# Mutating a minibinder against a DUF1659 protein

The target was a DUF1659 domain-containing protein from Bacillaceae, or possibly one domain of it.

Target sequence: MNHLTQTRLILTFNAGYDEDGNILFQTRNFRNVKSQSEDAALYQAGMAIASLQQHLVYSVERNNVYELSE

Starting binder sequence: QSLSDDDEEEQLAQLLEILKEAAKRKRRTNTDAIEAAAKLITVLEPKNANEILKQIKELQKKKNVTWESIISLLESARIKVIRRKRRRRRRRQ

Structure prediction before any mutation:
Amino acid sequence: MNHLTQTRLILTFNAGYDEDGNILFQTRNFRNVKSQSEDAALYQAGMAIASLQQHLVYSVERNNVYELSE
Amino acid sequence: QSLSDDDEEEQLAQLLEILKEAAKRKRRTNTDAIEAAAKLITVLEPKNANEILKQIKELQKKKNVTWESIISLLESARIKVIRRKRRRRRRRQ
């Protein structure tokens, strides 16, 4: 049975565009957030943090890491 | 599931960086800063989360809370983590 070892809250921001028109991304990664947190609580925390900085939020993501075992 | 001391310090430092930059721009009220800090602390669950959240609630009761109030609270929390890290490194020698 796989064991959840880490949950990350990842904020990605649109930081503008390059010469070719591609979106420039900036990320902030909060490692080891409480794995039992509901998605809604993580989203609200992420959006609240995003409201304090200058770039538009592109995405708020939950990233779960599992240790594999037989 | 608990934060390592390095992760805890890094996360508090990230939150402080965001708050300090926002304070320089003064585009958001300190109420937004307090709410954002509370929500992040709730999902990060640092070792002193209950104490930090209690202090945030005390700040929320005050009408004249400044950006400096929440920054100072979190700086104090980060210093406690730094001191804990130094004590643990000395014990491992």

The structures and binding effects described here, however plausible, were all computed and not measured.

## 1. Glu10Arg

Glu10Arg ranked about level with the template, the best design so far, and was not kept. In binder helix 1, Glu10 had formed a salt bridge with target Arg31, and arginine put a like charge there instead. Tolerance of this reversal suggested that the bridge contributed little.

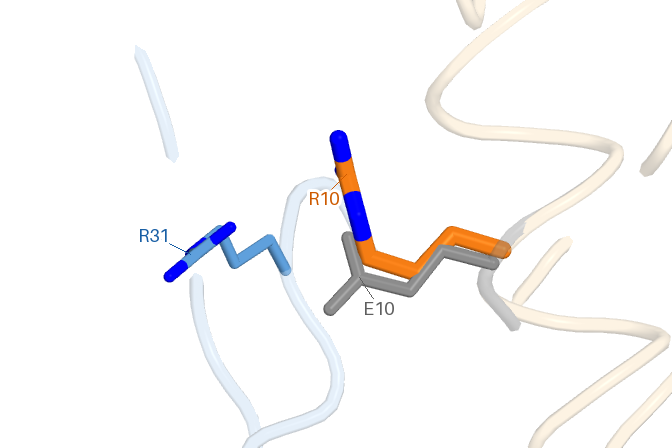
Glu10Arg beside target Arg31, with the old side chain gray, the new one orange and target residues blue. These views use one predicted model apiece and draw its polar contacts as dashes; the text counts only contacts that most of the models share.

## 2. Arg25Asn

The prediction hardly moved with Arg25Asn, and the template stayed. From helix 1, Arg25 had hydrogen-bonded to the backbone of target Leu52 and rested against target Gln53. The shorter asparagine made no lasting contact, so these interactions appeared dispensable.

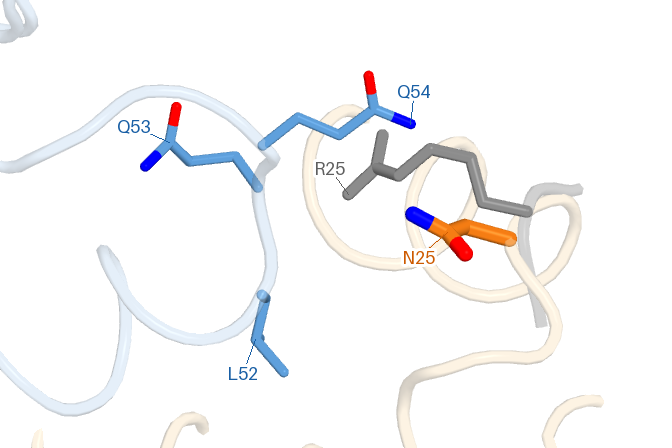
Arg25Asn with target Leu52, Gln53 and Gln54.

## 3. Thr42Ser/Glu45Asn

Thr42Ser/Glu45Asn came out ahead in the prediction and became the template. In helix 2, Ser42 grazed target Lys34, where threonine had made no stable contact. In the following loop, Asn45 still lay against Lys34 but lacked glutamate's salt bridge. Elsewhere, binder Arg27 gained a hydrogen bond to the backbone of target Gln53, and binder Lys39 left target Gln44. Neither mutation was tested alone, so neither could be credited.

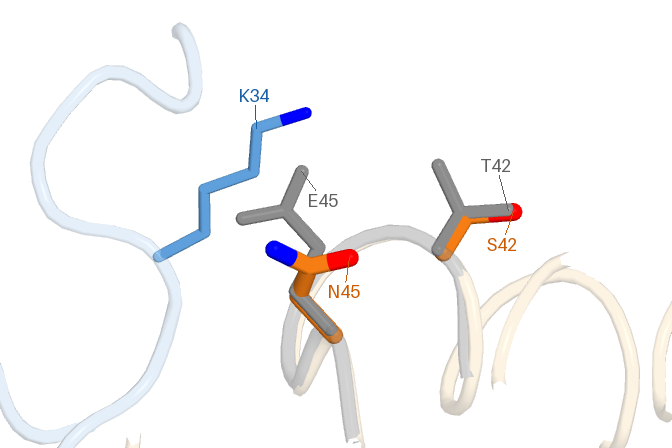
Thr42Ser/Glu45Asn beside target Lys34.

## 4. Leu44Phe

Leu44Phe ranked lower and was discarded. Leu44, in helix 2, had packed against target Phe30, and phenylalanine reached target Val33 as well. Binder Ile18 also gained contact with Phe30, but binder Asp7 lost its salt bridge to target Arg31 and binder Arg27 lost its hydrogen bond. The larger ring may have shifted the binder's seating.

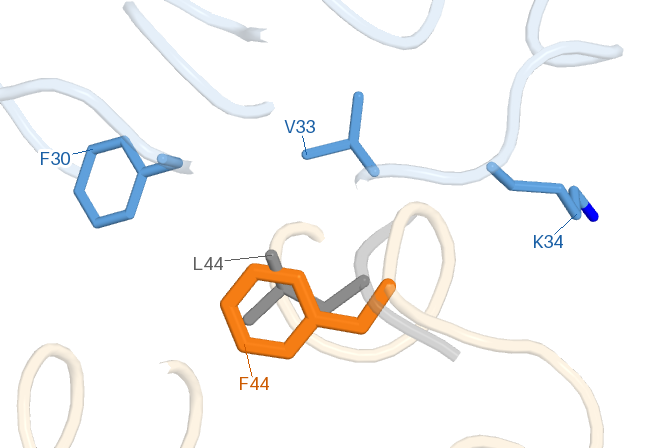
Leu44Phe with target Phe30, Val33 and Lys34.

## 5. Gln14Arg

The Gln14Arg mutant came out behind in the prediction and was dropped. Gln14, in helix 1, had hydrogen-bonded to the backbone of target Asn29 while lying against target Phe30. Arginine kept the bond but not the packing, and binder Arg27's bond disappeared. Glutamine probably suited this strand because it served both roles.

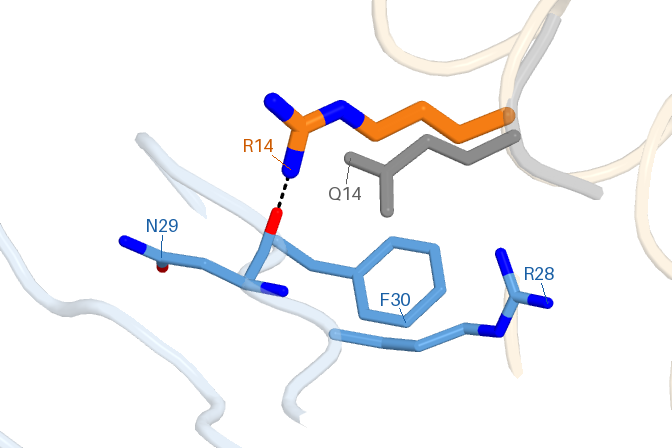
Gln14Arg with target Arg28, Asn29 and Phe30.

## 6. Glu10Trp

With Glu10Trp the design ranked lower, leaving the template in place. Tryptophan exchanged the salt bridge to target Arg31 for packing against target Asn29, and binder Arg27 again lost its bond. Since arginine had been tolerated here, a bulky, rigid ring on a polar surface was a likelier cause than the missing bridge.

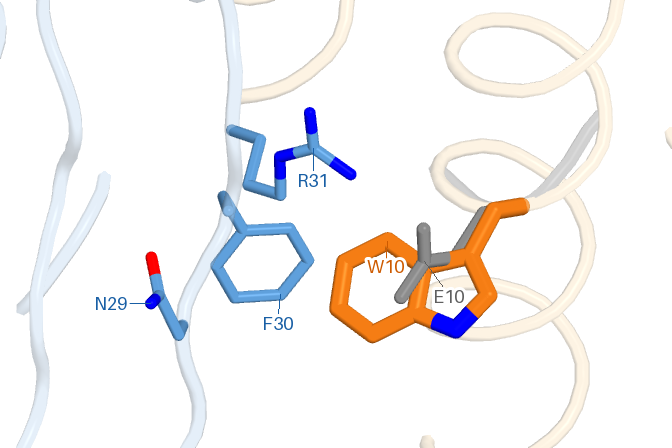
Glu10Trp with target Asn29, Phe30 and Arg31.

## 7. Ala36Val

Ala36Val fell far behind in the prediction and was rejected. From helix 2, Ala36 had nestled against Ala48, Ile49 and Leu52 on a target helix. Valine lost Ile49, while binder Arg25, Arg27 and Lys39 lost contacts with target Gln54, Gln53 and Ala45, respectively. Valine branches next to the backbone, which helices accommodate poorly, and its bulk probably hindered close approach.

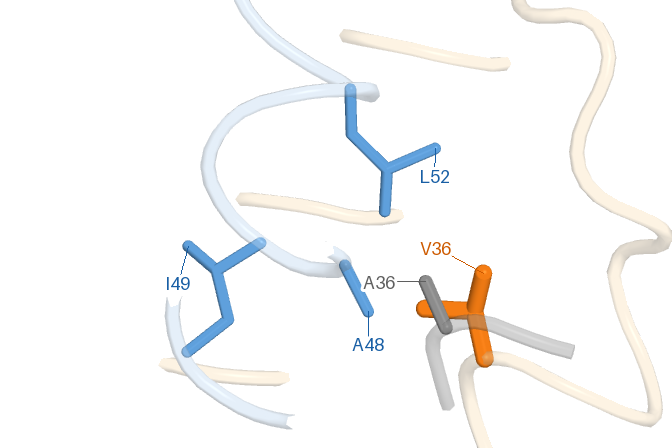
Ala36Val against target Ala48, Ile49 and Leu52.

## 8. Asn30Pro

Asn30Pro ranked higher and was carried forward. Neither side chain made a persistent target contact, and binder Arg25 stopped packing against target Gln54, so the contacts did not explain the gain. Proline often fits at the start of a helix and may have steadied helix 2.

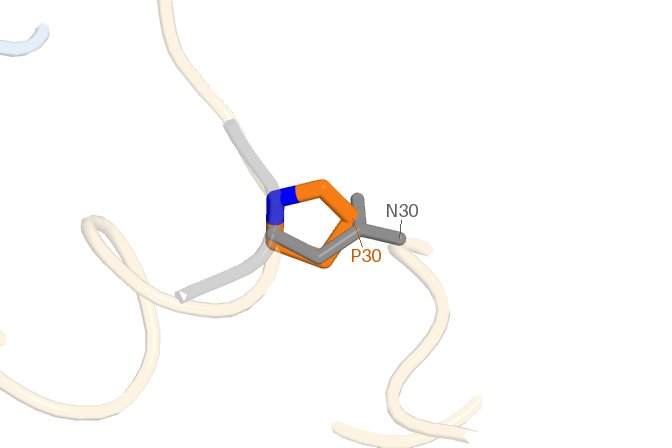
Asn30Pro, with no target residue near enough to be drawn.

## 9. Gln14Val/Lys39Ile

Gln14Val/Lys39Ile ranked below the template and was set aside. Val14 packed against target Arg28 and Phe30 but could not hydrogen-bond to the Asn29 backbone. In helix 2, Ile39 extended lysine's contact with target Ala45 to Gln44 and Ala48. The added packing brought no net benefit, perhaps because of the lost bond, although the mutations' effects could not be separated.

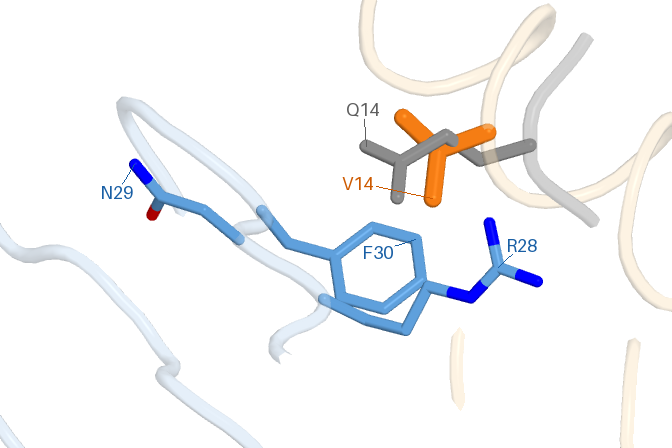
Gln14Val with target Arg28, Asn29 and Phe30.

## 10. Ala36Phe

Ala36Phe came out behind in the prediction and was not retained. The ring kept alanine's contacts with target Ala48 and Leu52 and added Ser51. However, binder Lys39 left target Ala45, and binder Asp7 traded its hydrogen bond to target Asn32 for simple packing. Together with valine, this suggested that position 36 needed a small side chain, though size alone could not explain why valine fared worse.

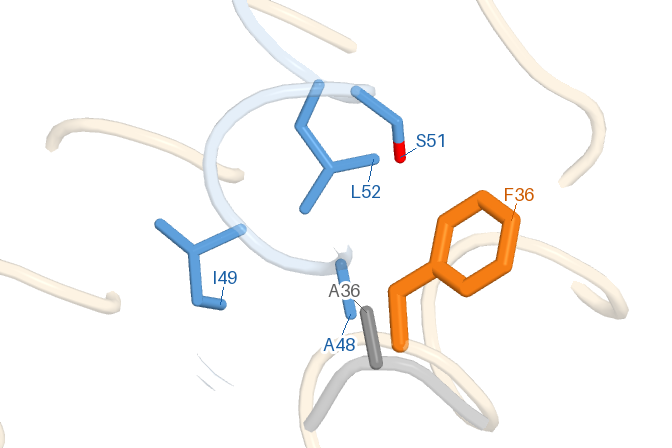
Ala36Phe against target Ala48, Ile49, Ser51 and Leu52.

## 11. Glu10Thr/Ala22Ile

The double mutant Glu10Thr/Ala22Ile ranked far lower and was discarded. Glu10 by now only brushed target Asn29, and threonine made no stable contact. Ile22, like alanine, met target Leu52, but binder Ile18 moved off Leu52 and onto target Phe30. A new salt bridge between binder Glu21 and target Arg28 did not compensate. Crowding at Leu52 was one possible cause, and placing two β-branched residues in helix 1 was another.

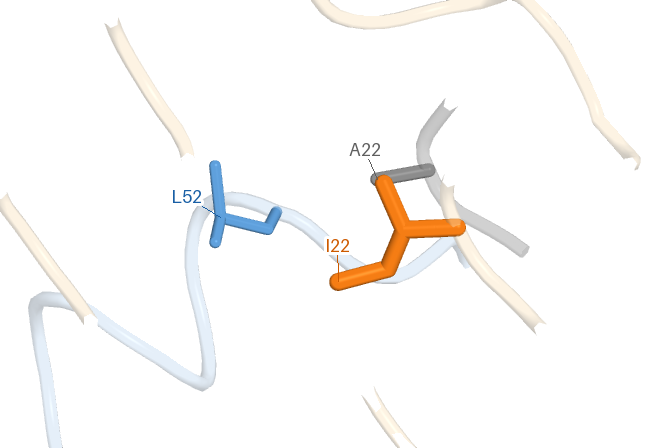
Ala22Ile beside target Leu52.

## 12. Asp7Ser

Asp7Ser left the ranking essentially unchanged and was not adopted. In helix 1, serine preserved aspartate's hydrogen bond to target Asn32 and replaced the salt bridge to target Arg31 with packing. Binder Leu3 lost touch with Asn32. A small polar residue seemed sufficient here, even without a charge.

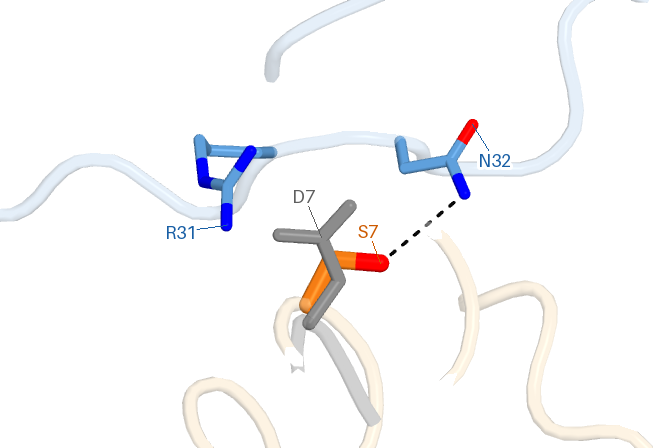
Asp7Ser with target Arg31 and Asn32.

## 13. Ala33Asp

Ala33Asp came out far behind in the prediction, so the template stood. Both side chains, in helix 2, touched target Leu52, but aspartate pressed a charge against that hydrophobic residue, probably at the cost of shedding water. Binder Arg28 also lost Leu52, binder Lys39 lost target Ala45, and binder Arg25 switched its hydrogen bond from target Gln54 to the Leu52 backbone.

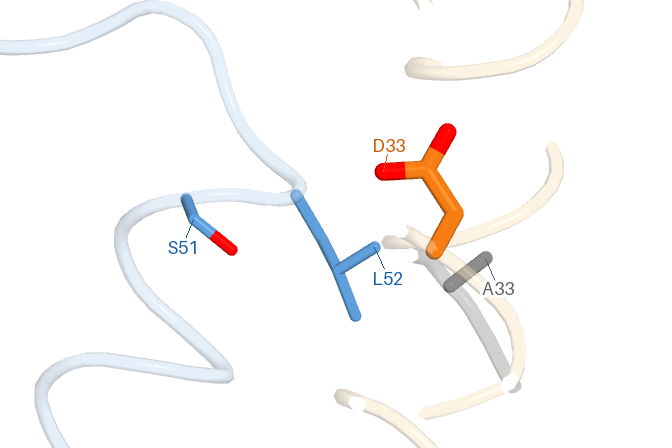
Ala33Asp beside target Ser51 and Leu52.

## 14. Glu17Asp

Glu17Asp ranked on a par with the template and was not kept. Although shorter, aspartate maintained the salt bridge from helix 1 to target Arg28, whose long, flexible side chain could presumably meet either acid.

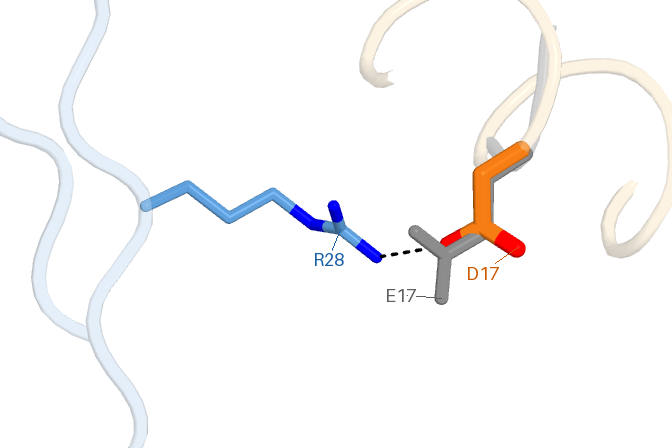
Glu17Asp with target Arg28.

## 15. Asp7Glu/Leu15Glu

Asp7Glu/Leu15Glu ranked far lower and was rejected. Asp7 had engaged target Arg31 and Asn32, while Leu15, also in helix 1, had lightly touched target Ile49. The mutant could not be placed reliably on the target, so its contacts were unknown. Charging a hydrophobic position may have disturbed the interface or the binder's own packing, but Asp7Glu could not be excluded as a cause.

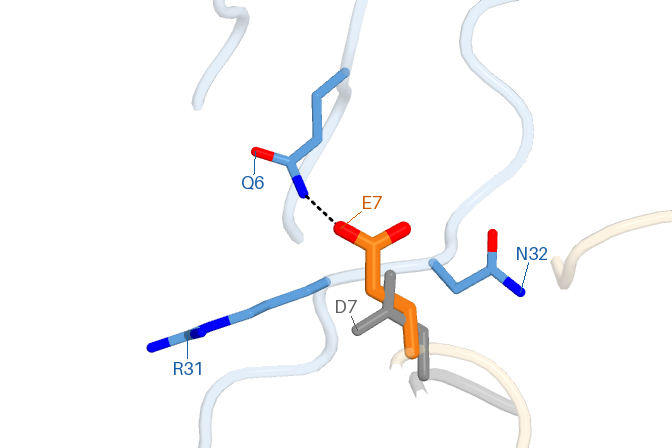
Asp7Glu with target Gln6, Arg31 and Asn32, in an uncertain pose.

## 16. Gln11Asn

Gln11Asn came out ahead in the prediction and became the template. In helix 1, asparagine retained glutamine's hydrogen bond to the backbone of target Arg31 and added packing against target Phe30. Binder Asp7 gained packing against Arg31, while binder Leu3 left target Asn32. The shorter amide may have let the helix sit more snugly against the strand.

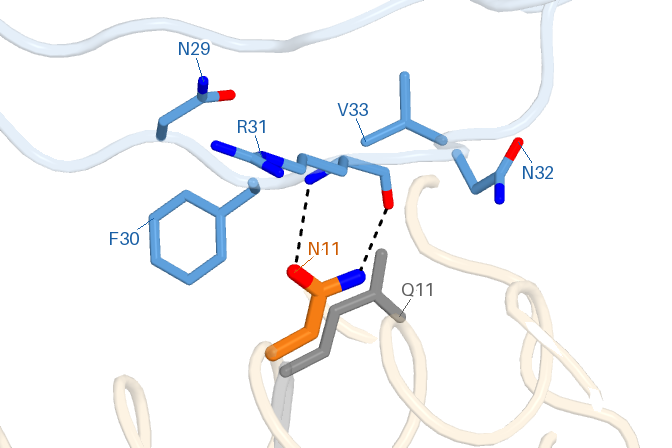
Gln11Asn with target Asn29, Phe30, Arg31, Asn32 and Val33.

## 17. Asn50Lys

Asn50Lys made no appreciable difference to the ranking and was not adopted. Neither residue at this helix 3 position held a contact with the target, consistent with a site outside the interface. Binder Ala36 regained contact with target Ile49, without evident benefit.

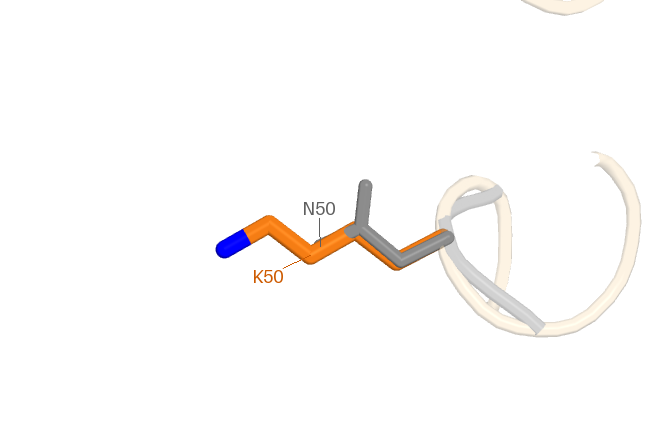
Asn50Lys, with no target residue within drawing range.

## What the predictions favored

The best design, Gln11Asn/Asn30Pro/Thr42Ser/Glu45Asn, ranked far higher than the starting binder, and its interface was modelled with confidence.

Final binder sequence: QSLSDDDEEENLAQLLEILKEAAKRKRRTPTDAIEAAAKLISVLNPKNANEILKQIKELQKKKNVTWESIISLLESARIKVIRRKRRRRRRRQ

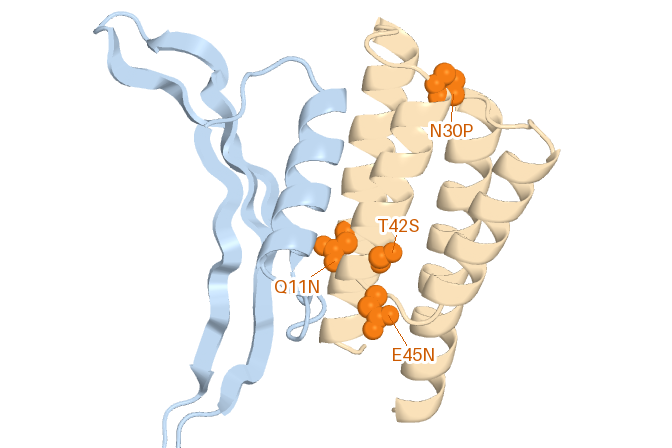
The final complex, with the target pale blue, the binder pale orange and side chains that differ from the start as orange spheres.

The predictions favored a close, nonpolar fit against target Ala48, Ile49 and Leu52, supplied by binder Ile18 and the alanines at 22, 33 and 36. Binder Leu40 and Leu44 covered target Phe30, and binder Val43 packed against target Ala41 and Leu42 while bonding backbone to backbone with Lys34.

Along the target strand, they favored neutral amides at binder positions 11 and 14, each able to hydrogen-bond to the backbone while touching Phe30. A small polar residue sufficed at binder position 7, and either acid at 17. Proline at 30 and the Ser42/Asn45 pair were also preferred, whereas the salt bridges to target Arg31 and Lys34 appeared expendable.

The changes to avoid, on these predictions, were larger side chains at binder position 36, a negative charge at 33, arginine at 14, tryptophan at 10 and phenylalanine at 44. Enlarging Ala22 or charging Leu15 was also suspect, though each was tested only alongside another mutation.